The starting design was a nanobody directed at a bacterial MoaD/ThiS family protein.

Target sequence: MTIRVLNYIYDDKRELTIEADAPLRVRDILNRASIPLDLFGMAIAGGKVLLLDDLVPPGSEVRLIPPVGGG

Starting nanobody: QVQLQESGGGLVQPGGSLRLSCAASGFTDDIVLMRWYRQAPGEEREFVAFIIMLGDRTNYADSVKGRFTISRDNGKNTLYLQMNSLKPEDTAVYFCVAYLDTPDTSWGQGTQVTVSS

Structure prediction before any mutation:
Amino acid sequence: MTIRVLNYIYDDKRELTIEADAPLRVRDILNRASIPLDLFGMAIAGGKVLLLDDLVPPGSEVRLIPPVGGG
Amino acid sequence: QVQLQESGGGLVQPGGSLRLSCAASGFTDDIVLMRWYRQAPGEEREFVAFIIMLGDRTNYADSVKGRFTISRDNGKNTLYLQMNSLKPEDTAVYFCVAYLDTPDTSWGQGTQVTVSS
């Protein structure tokens, strides 16, 4: 089973596929993608906002968004 | 599937203002976020600002905070960059970029901003 990761933090390496047998926390996905946690703002999966300790199930797509200001 | 067209660049004196526009057409509902980049000759491309479509949340490079404002017109699918208090260091080609919910990325052709007395 896989999690498809779309990376909007960097311009390159826009897509990564992670092997996962169980749900992963967003922080674990960032670590596997070698993305420093301080470059992370939020993730989007299934139209919902996810934070570092929220789970992403196998077979999902997750979008990684850089930090945002007071918007 | 998304086409971008920038406008609004030009020559301006230090301390002046310009407003850049980026008109988006095509499958604009697929856009997840949009960015402004800039690139001066012989330098690497530099991040300026971005906006995410979910809630119009924004952020800026430190070098432009307080001077530049990114915004969006709901009715026209147009991204703006209001640039105030311009400095010679802001001289560059400015690019609008749209990032889709696929790995596809769409780039504009760029618009030249020149800040010189």

Both chains are numbered sequentially, without an antibody numbering scheme. Every structure and outcome here came from prediction, so each is a plausible guess and none is a measurement.

The nanobody gathered Val32, Leu33 and Arg35 of CDR1, framework Tyr37 and Tyr99 of CDR3 around the target loop bearing Tyr8 and Asp11. The rest of CDR3 reached the target's Arg14 and Glu15. CDR2 covered a hydrophobic patch formed by Met42, Ile44 and Ile65 and followed the target's tail from Pro66 to Gly69. Each step altered the template, meaning the best design up to that point.

## Step 1: Y99K

With Y99K in CDR3, predicted affinity fell sharply. Tyr99 had rested against the target's Tyr8 and Arg14 and hydrogen-bonded to Asp11. Lysine could in principle pair with Asp11, but it lacks a flat ring and would bring positive charge near Arg14. The variant had no dependable pose in which to check this.

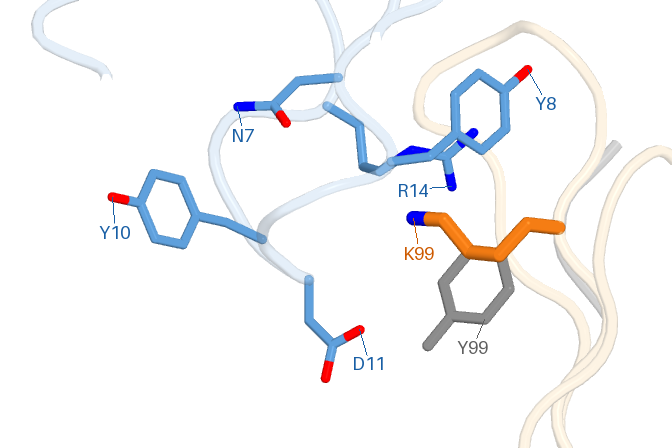
Y99K overlaid on the template near target Tyr8, Asp11 and Arg14, with the old side chain gray, the new one orange and target residues blue. Dashes in these pictures mark polar contacts in a single prediction; the discussion ignores those that don't recur across predictions.

## Step 2: P103W

P103W, also in CDR3, came out far behind in the prediction. Pro103 had touched the target's Glu15 while its backbone hydrogen-bonded to Arg14. The new complex was too uncertain to read, but tryptophan adds bulk and removes a backbone constraint that may have shaped the loop.

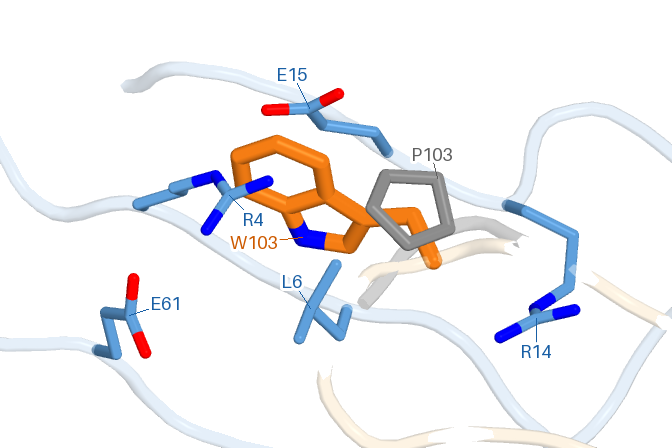
P103W overlaid on the template near target Leu6, Arg14 and Glu15.

## Step 3: I52T/T58I/Y99F

The I52T/T58I/Y99F variant was expected to be a much weaker binder, and it could not be placed reliably. In CDR2, threonine added polarity where Ile52 had met the target's Met42 and Ile65, and position 58 had supplied a backbone hydrogen bond to Gly69. Phe99 lacked the hydroxyl that had reached the target's Asp11. Any of these changes could have contributed.

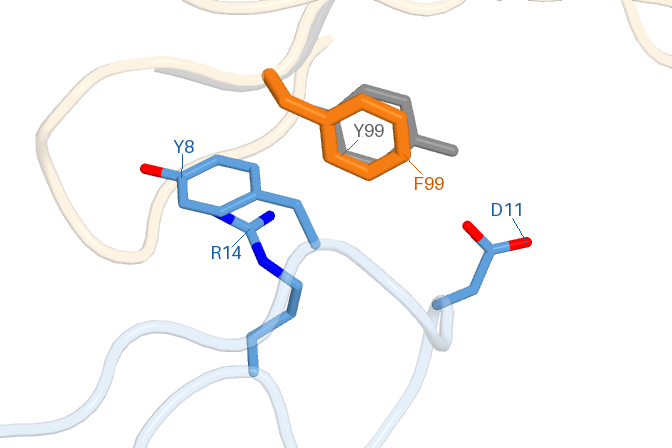
Y99F overlaid on the template near target Tyr8, Asp11 and Arg14.

## Step 4: R35K

R35K in CDR1 was predicted to weaken binding. Arg35 had formed a salt bridge with the target's Asp11 and a hydrogen bond to the Tyr8 backbone. No trustworthy pose emerged with lysine, which keeps the charge but is shorter. Arginine's broad guanidinium group was probably better able to serve both partners.

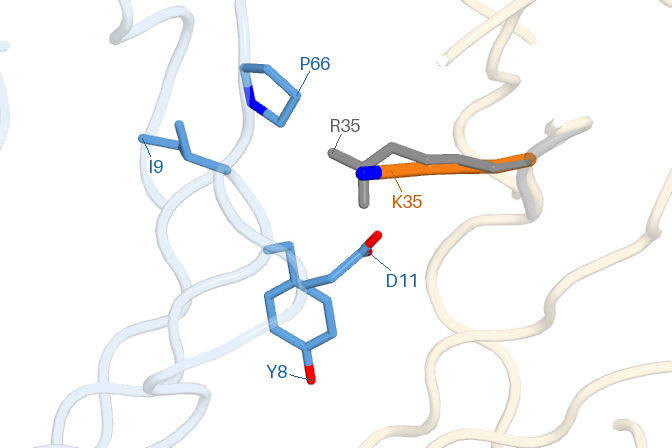
R35K overlaid on the template near target Tyr8, Ile9 and Asp11.

## Step 5: F50W/P103K/T105S

Predicted affinity dropped steeply with F50W/P103K/T105S. Phe50 of CDR2 had lain against the target's Pro66 and Val68, while Pro103 and Thr105 had both hydrogen-bonded to Arg14. Tryptophan might have crowded the tail, or lysine repelled Arg14, but the pose was uncertain and the effects could not be separated.

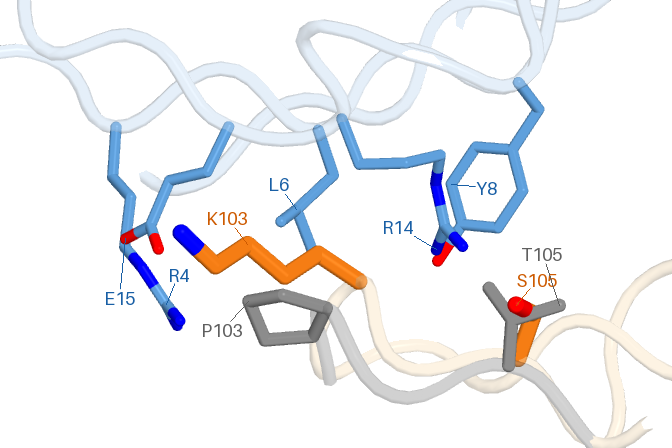
P103K and T105S overlaid on the template near target Tyr8, Arg14 and Glu15.

## Step 6: P103F

P103F was predicted to weaken binding greatly, and left the docking unresolved. Phenylalanine, like tryptophan, was a poor substitute for proline beside the target's Arg14 and Glu15. This suggested that a compact, rigid residue suited the site better than a large aromatic surface.

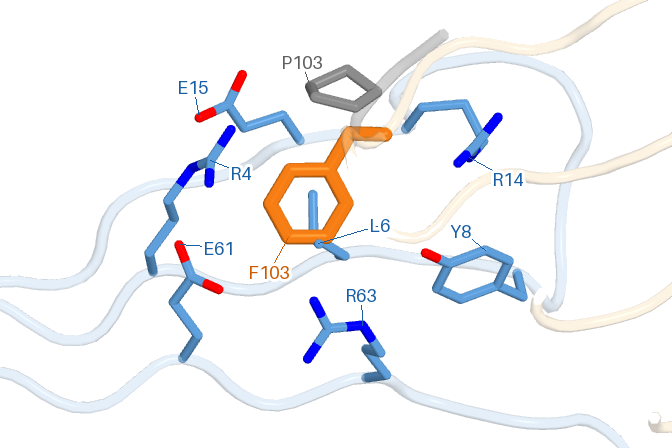
P103F overlaid on the template near target Leu6, Arg14 and Glu15.

## Step 7: L33R/F50H/P103W

L33R/F50H/P103W finished far behind the template in the prediction, with no credible pose. It put a charge where Leu33 had touched the target's Tyr8, and a more polar ring where Phe50 had met Pro66 and Val68. Since P103W had been very costly alone, little could be inferred about the other two changes.

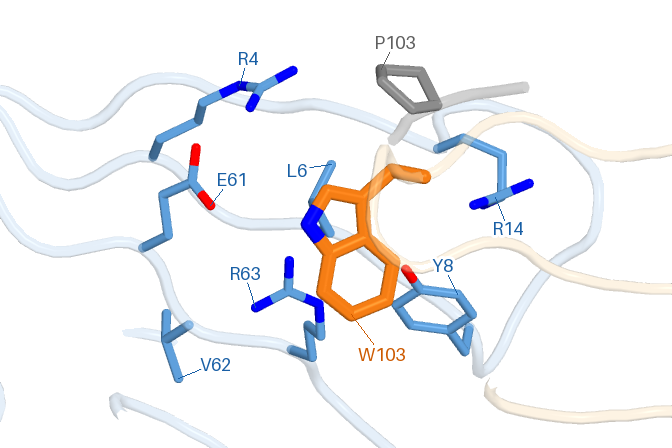
P103W overlaid on the template near target Leu6, Arg14 and Arg63.

## Step 8: Y99W

Y99W was expected to give a far weaker binder. Its contacts could not be established, but aromatic character alone was evidently insufficient. The larger indole probably could not reproduce the way tyrosine lay against the target's Tyr8 and Arg14 while directing a hydroxyl at Asp11.

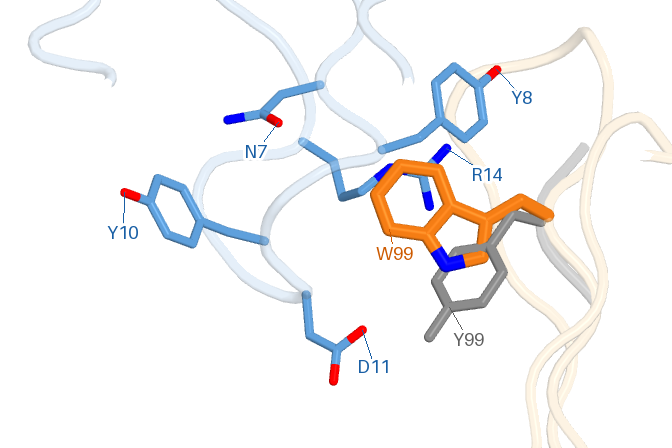
Y99W overlaid on the template near target Tyr8, Asp11 and Arg14.

## Step 9: F50Y

With F50Y, predicted affinity fell a long way, and the nanobody's placement became doubtful. The change only added a hydroxyl to the ring that had touched the target's Pro66 and Val68. That nonpolar spot may have offered it neither room nor a hydrogen-bond partner.

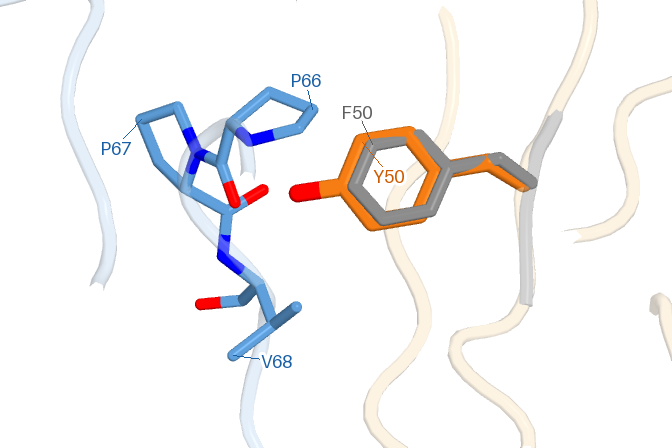
F50Y overlaid on the template near target Pro66, Pro67 and Val68.

## Step 10: L33F/L54W/T58I

L33F/L54W/T58I was predicted to bind much more weakly. Larger rings replaced Leu33, against the target's Tyr8, and Leu54 of CDR2, against Ile44, while isoleucine took the position bonded to the Gly69 backbone. Crowding was plausible, though without a reliable pose no single change could be blamed.

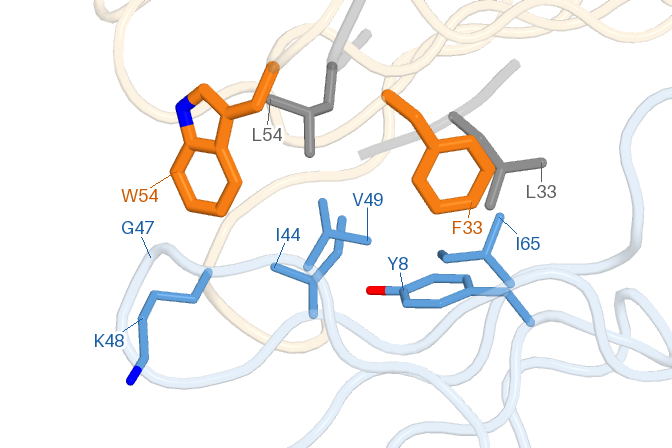
L54W and L33F near target Tyr8, Ile44, Val49 and Ile65.

## Step 11: L100I

L100I in CDR3 came out far behind in the prediction and gave no convincing complex. Leu100 had hydrogen-bonded to the target's Tyr8 only through its backbone, so the contacts did not explain the loss. Isoleucine branches closer to the main chain and may have disturbed the loop's shape.

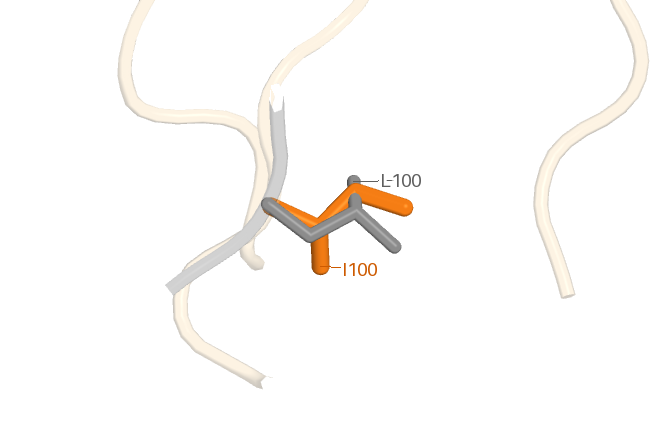
L100I overlaid on the template, with no target residue near enough to draw.

## Step 12: T58Y

T58Y was predicted to strengthen binding, and the variant became the template. Tyr58 kept threonine's backbone hydrogen bond to the target's Gly69, and the nanobody's Tyr99 now also pressed against Asp11. The new ring showed no packing of its own, so the benefit may have come indirectly, through a better-seated CDR2.

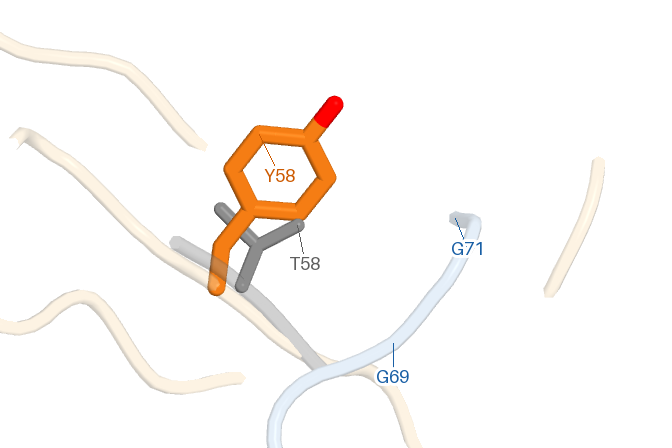
T58Y near target Gly69 and Gly71.

## Step 13: I52V

Predicted affinity rose with I52V, which was carried forward alongside T58Y. Valine, shorter by one carbon, still touched the target's Met42 but no longer reached Ile65, which the nanobody's Leu33 now contacted. Trimming the side chain while keeping it nonpolar may have let the two surfaces settle together.

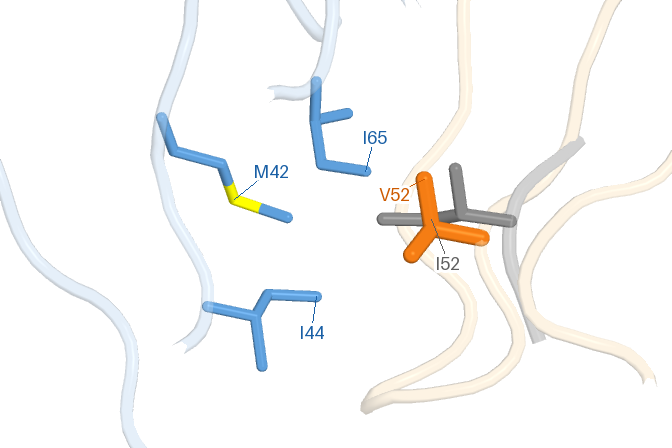
I52V near target Met42, Ile44 and Ile65.

## Step 14: T102Q

T102Q in CDR3 was expected to make a weaker binder. The backbone hydrogen bond at this position moved from the target's Arg14 to Lys13. The nanobody's Asp101 gained a salt bridge to Arg63, and Arg35 reached the Ile9 backbone. However, the target's Asp11 lost its salt bridge with Arg35 and its hydrogen bond with Tyr99, and Leu33 left Ile65. The bonds around Asp11 were apparently worth more than their replacements.

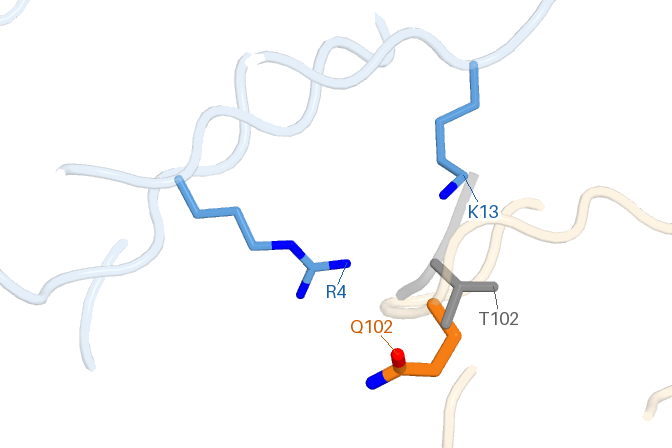
T102Q near target Arg4 and Lys13.

## Step 15: R57L

R57L in CDR2 came out behind in the prediction. Leucine touched the target's Met42 and Val68 just as arginine had, so the contacts offered no explanation. Arginine may have suited an edge position, laying its hydrocarbon stem on the patch while its charged tip stayed in water.

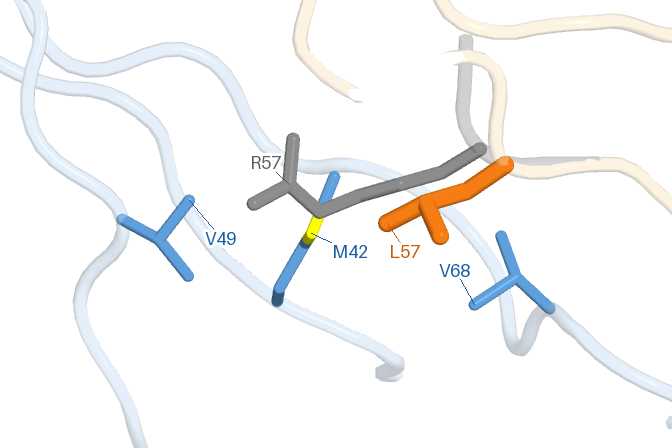
R57L near target Met42, Val49 and Val68.

## Step 16: L33N

Predicted affinity fell heavily with L33N, and the pose became unreliable. In this template, Leu33 had bridged the target's Tyr8 and Ile65. Asparagine is similar in size but polar, and burying its amide between those side chains would probably be costly.

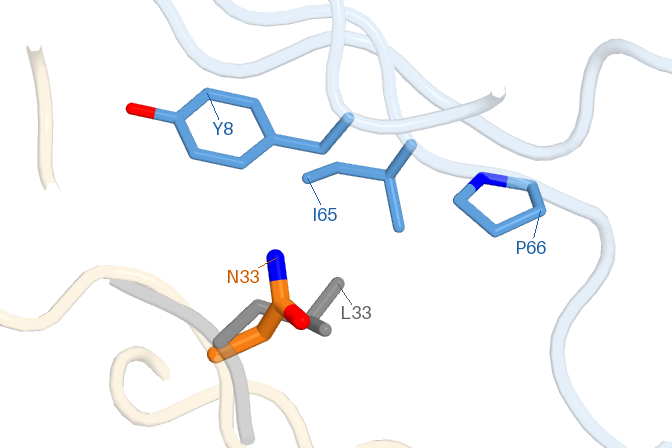
L33N overlaid on the template near target Tyr8, Ile65 and Pro66.

## Step 17: L33M/F50V/D101E

The L33M/F50V/D101E variant was expected to be a stronger binder and became the template. Flexible, nonpolar Met33 stayed on the target's Tyr8 and exchanged Ile65 for Pro66. Val50 gave up phenylalanine's packing and only grazed Pro67 and Val68. In CDR3, Asp101 had made little contact, whereas Glu101 formed backbone hydrogen bonds with the target's Tyr8 and Arg63.

Elsewhere, the nanobody's Val52 moved from Met42 to Val68, which Asn59 stopped touching. Tyr58 came to rest on the target's Gly70, and Arg35 added a hydrogen bond to the Ile9 backbone. The smaller residue at 50 may have allowed this repacking, but none of the changes was tested alone.

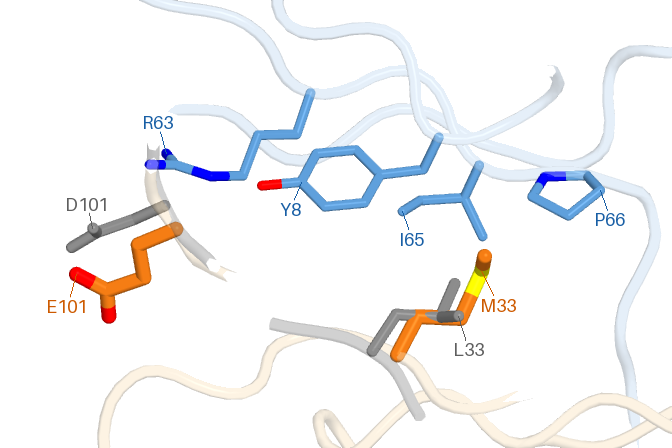
D101E and L33M near target Tyr8, Arg63, Ile65 and Pro66.

## Step 18: D56N/R57K/Y99R

D56N/R57K/Y99R was predicted to weaken binding. Position 56 of CDR2 stayed at the fringe, near the target's Gly69. Lys57 kept Val68 and Gly69 and bonded to the Gly70 backbone, but lost Met42. Arg99 still touched Tyr8 and Asp11, but lost Arg14 and traded the Asp11 hydrogen bond for one to the Tyr10 backbone.

The nanobody's Val52, Leu54 and Asn59 gained packing, while Pro103 and Thr105 lost their hydrogen bonds to the target's Arg14 and Pro103 left Glu15. Repulsion between Arg99 and Arg14 could have loosened CDR3, although the accompanying changes left the cause open.

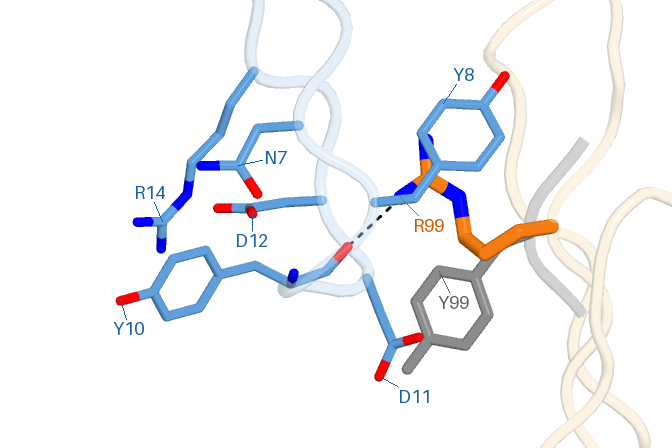
Y99R near target Tyr8, Tyr10, Asp11 and Arg14.

## The final design

The best design was the template from step 17, carrying L33M/F50V/I52V/T58Y/D101E. Its interface was modelled with confidence, and its predicted affinity was far above that of the starting nanobody.

Final nanobody: QVQLQESGGGLVQPGGSLRLSCAASGFTDDIVMMRWYRQAPGEEREFVAVIVMLGDRYNYADSVKGRFTISRDNGKNTLYLQMNSLKPEDTAVYFCVAYLETPDTSWGQGTQVTVSS

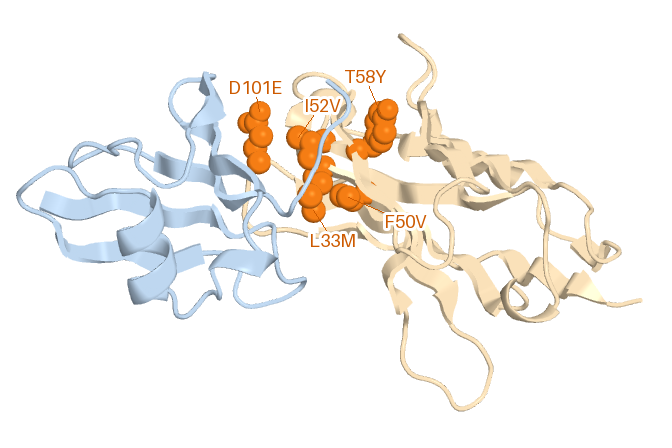
The final complex, with the target pale blue, the nanobody pale orange and the side chains that differ from the start as orange spheres.

## What the target wants

The predictions favored a precise fit around the target's Tyr8 and Asp11, using arginine at nanobody position 35 and tyrosine at 99, supported by Tyr37, which was never varied. Position 33 did best with a nonpolar leucine or methionine against Tyr8. In CDR3, they favored keeping Leu100, Thr102 and Pro103 in a loop that hydrogen-bonded to the target's Tyr8 and Arg14, largely through its backbone. Glu101 extended that network to Arg63, though only as part of a combined change.

Along the target's hydrophobic patch and tail, the favored nanobody had valine at 52, leucine at 54, arginine at 57 and tyrosine at 58, with its backbone paired to Gly69. Valine at 50 was compatible with the best result.

The predictions argued against large aromatics at 103, tyrosine at 50, a polar amide at 33, leucine at 57 and changes that cost the bonds to the target's Asp11 or Arg14. Even R35K and L100I were disfavored, so chemical similarity was no guarantee of a fit.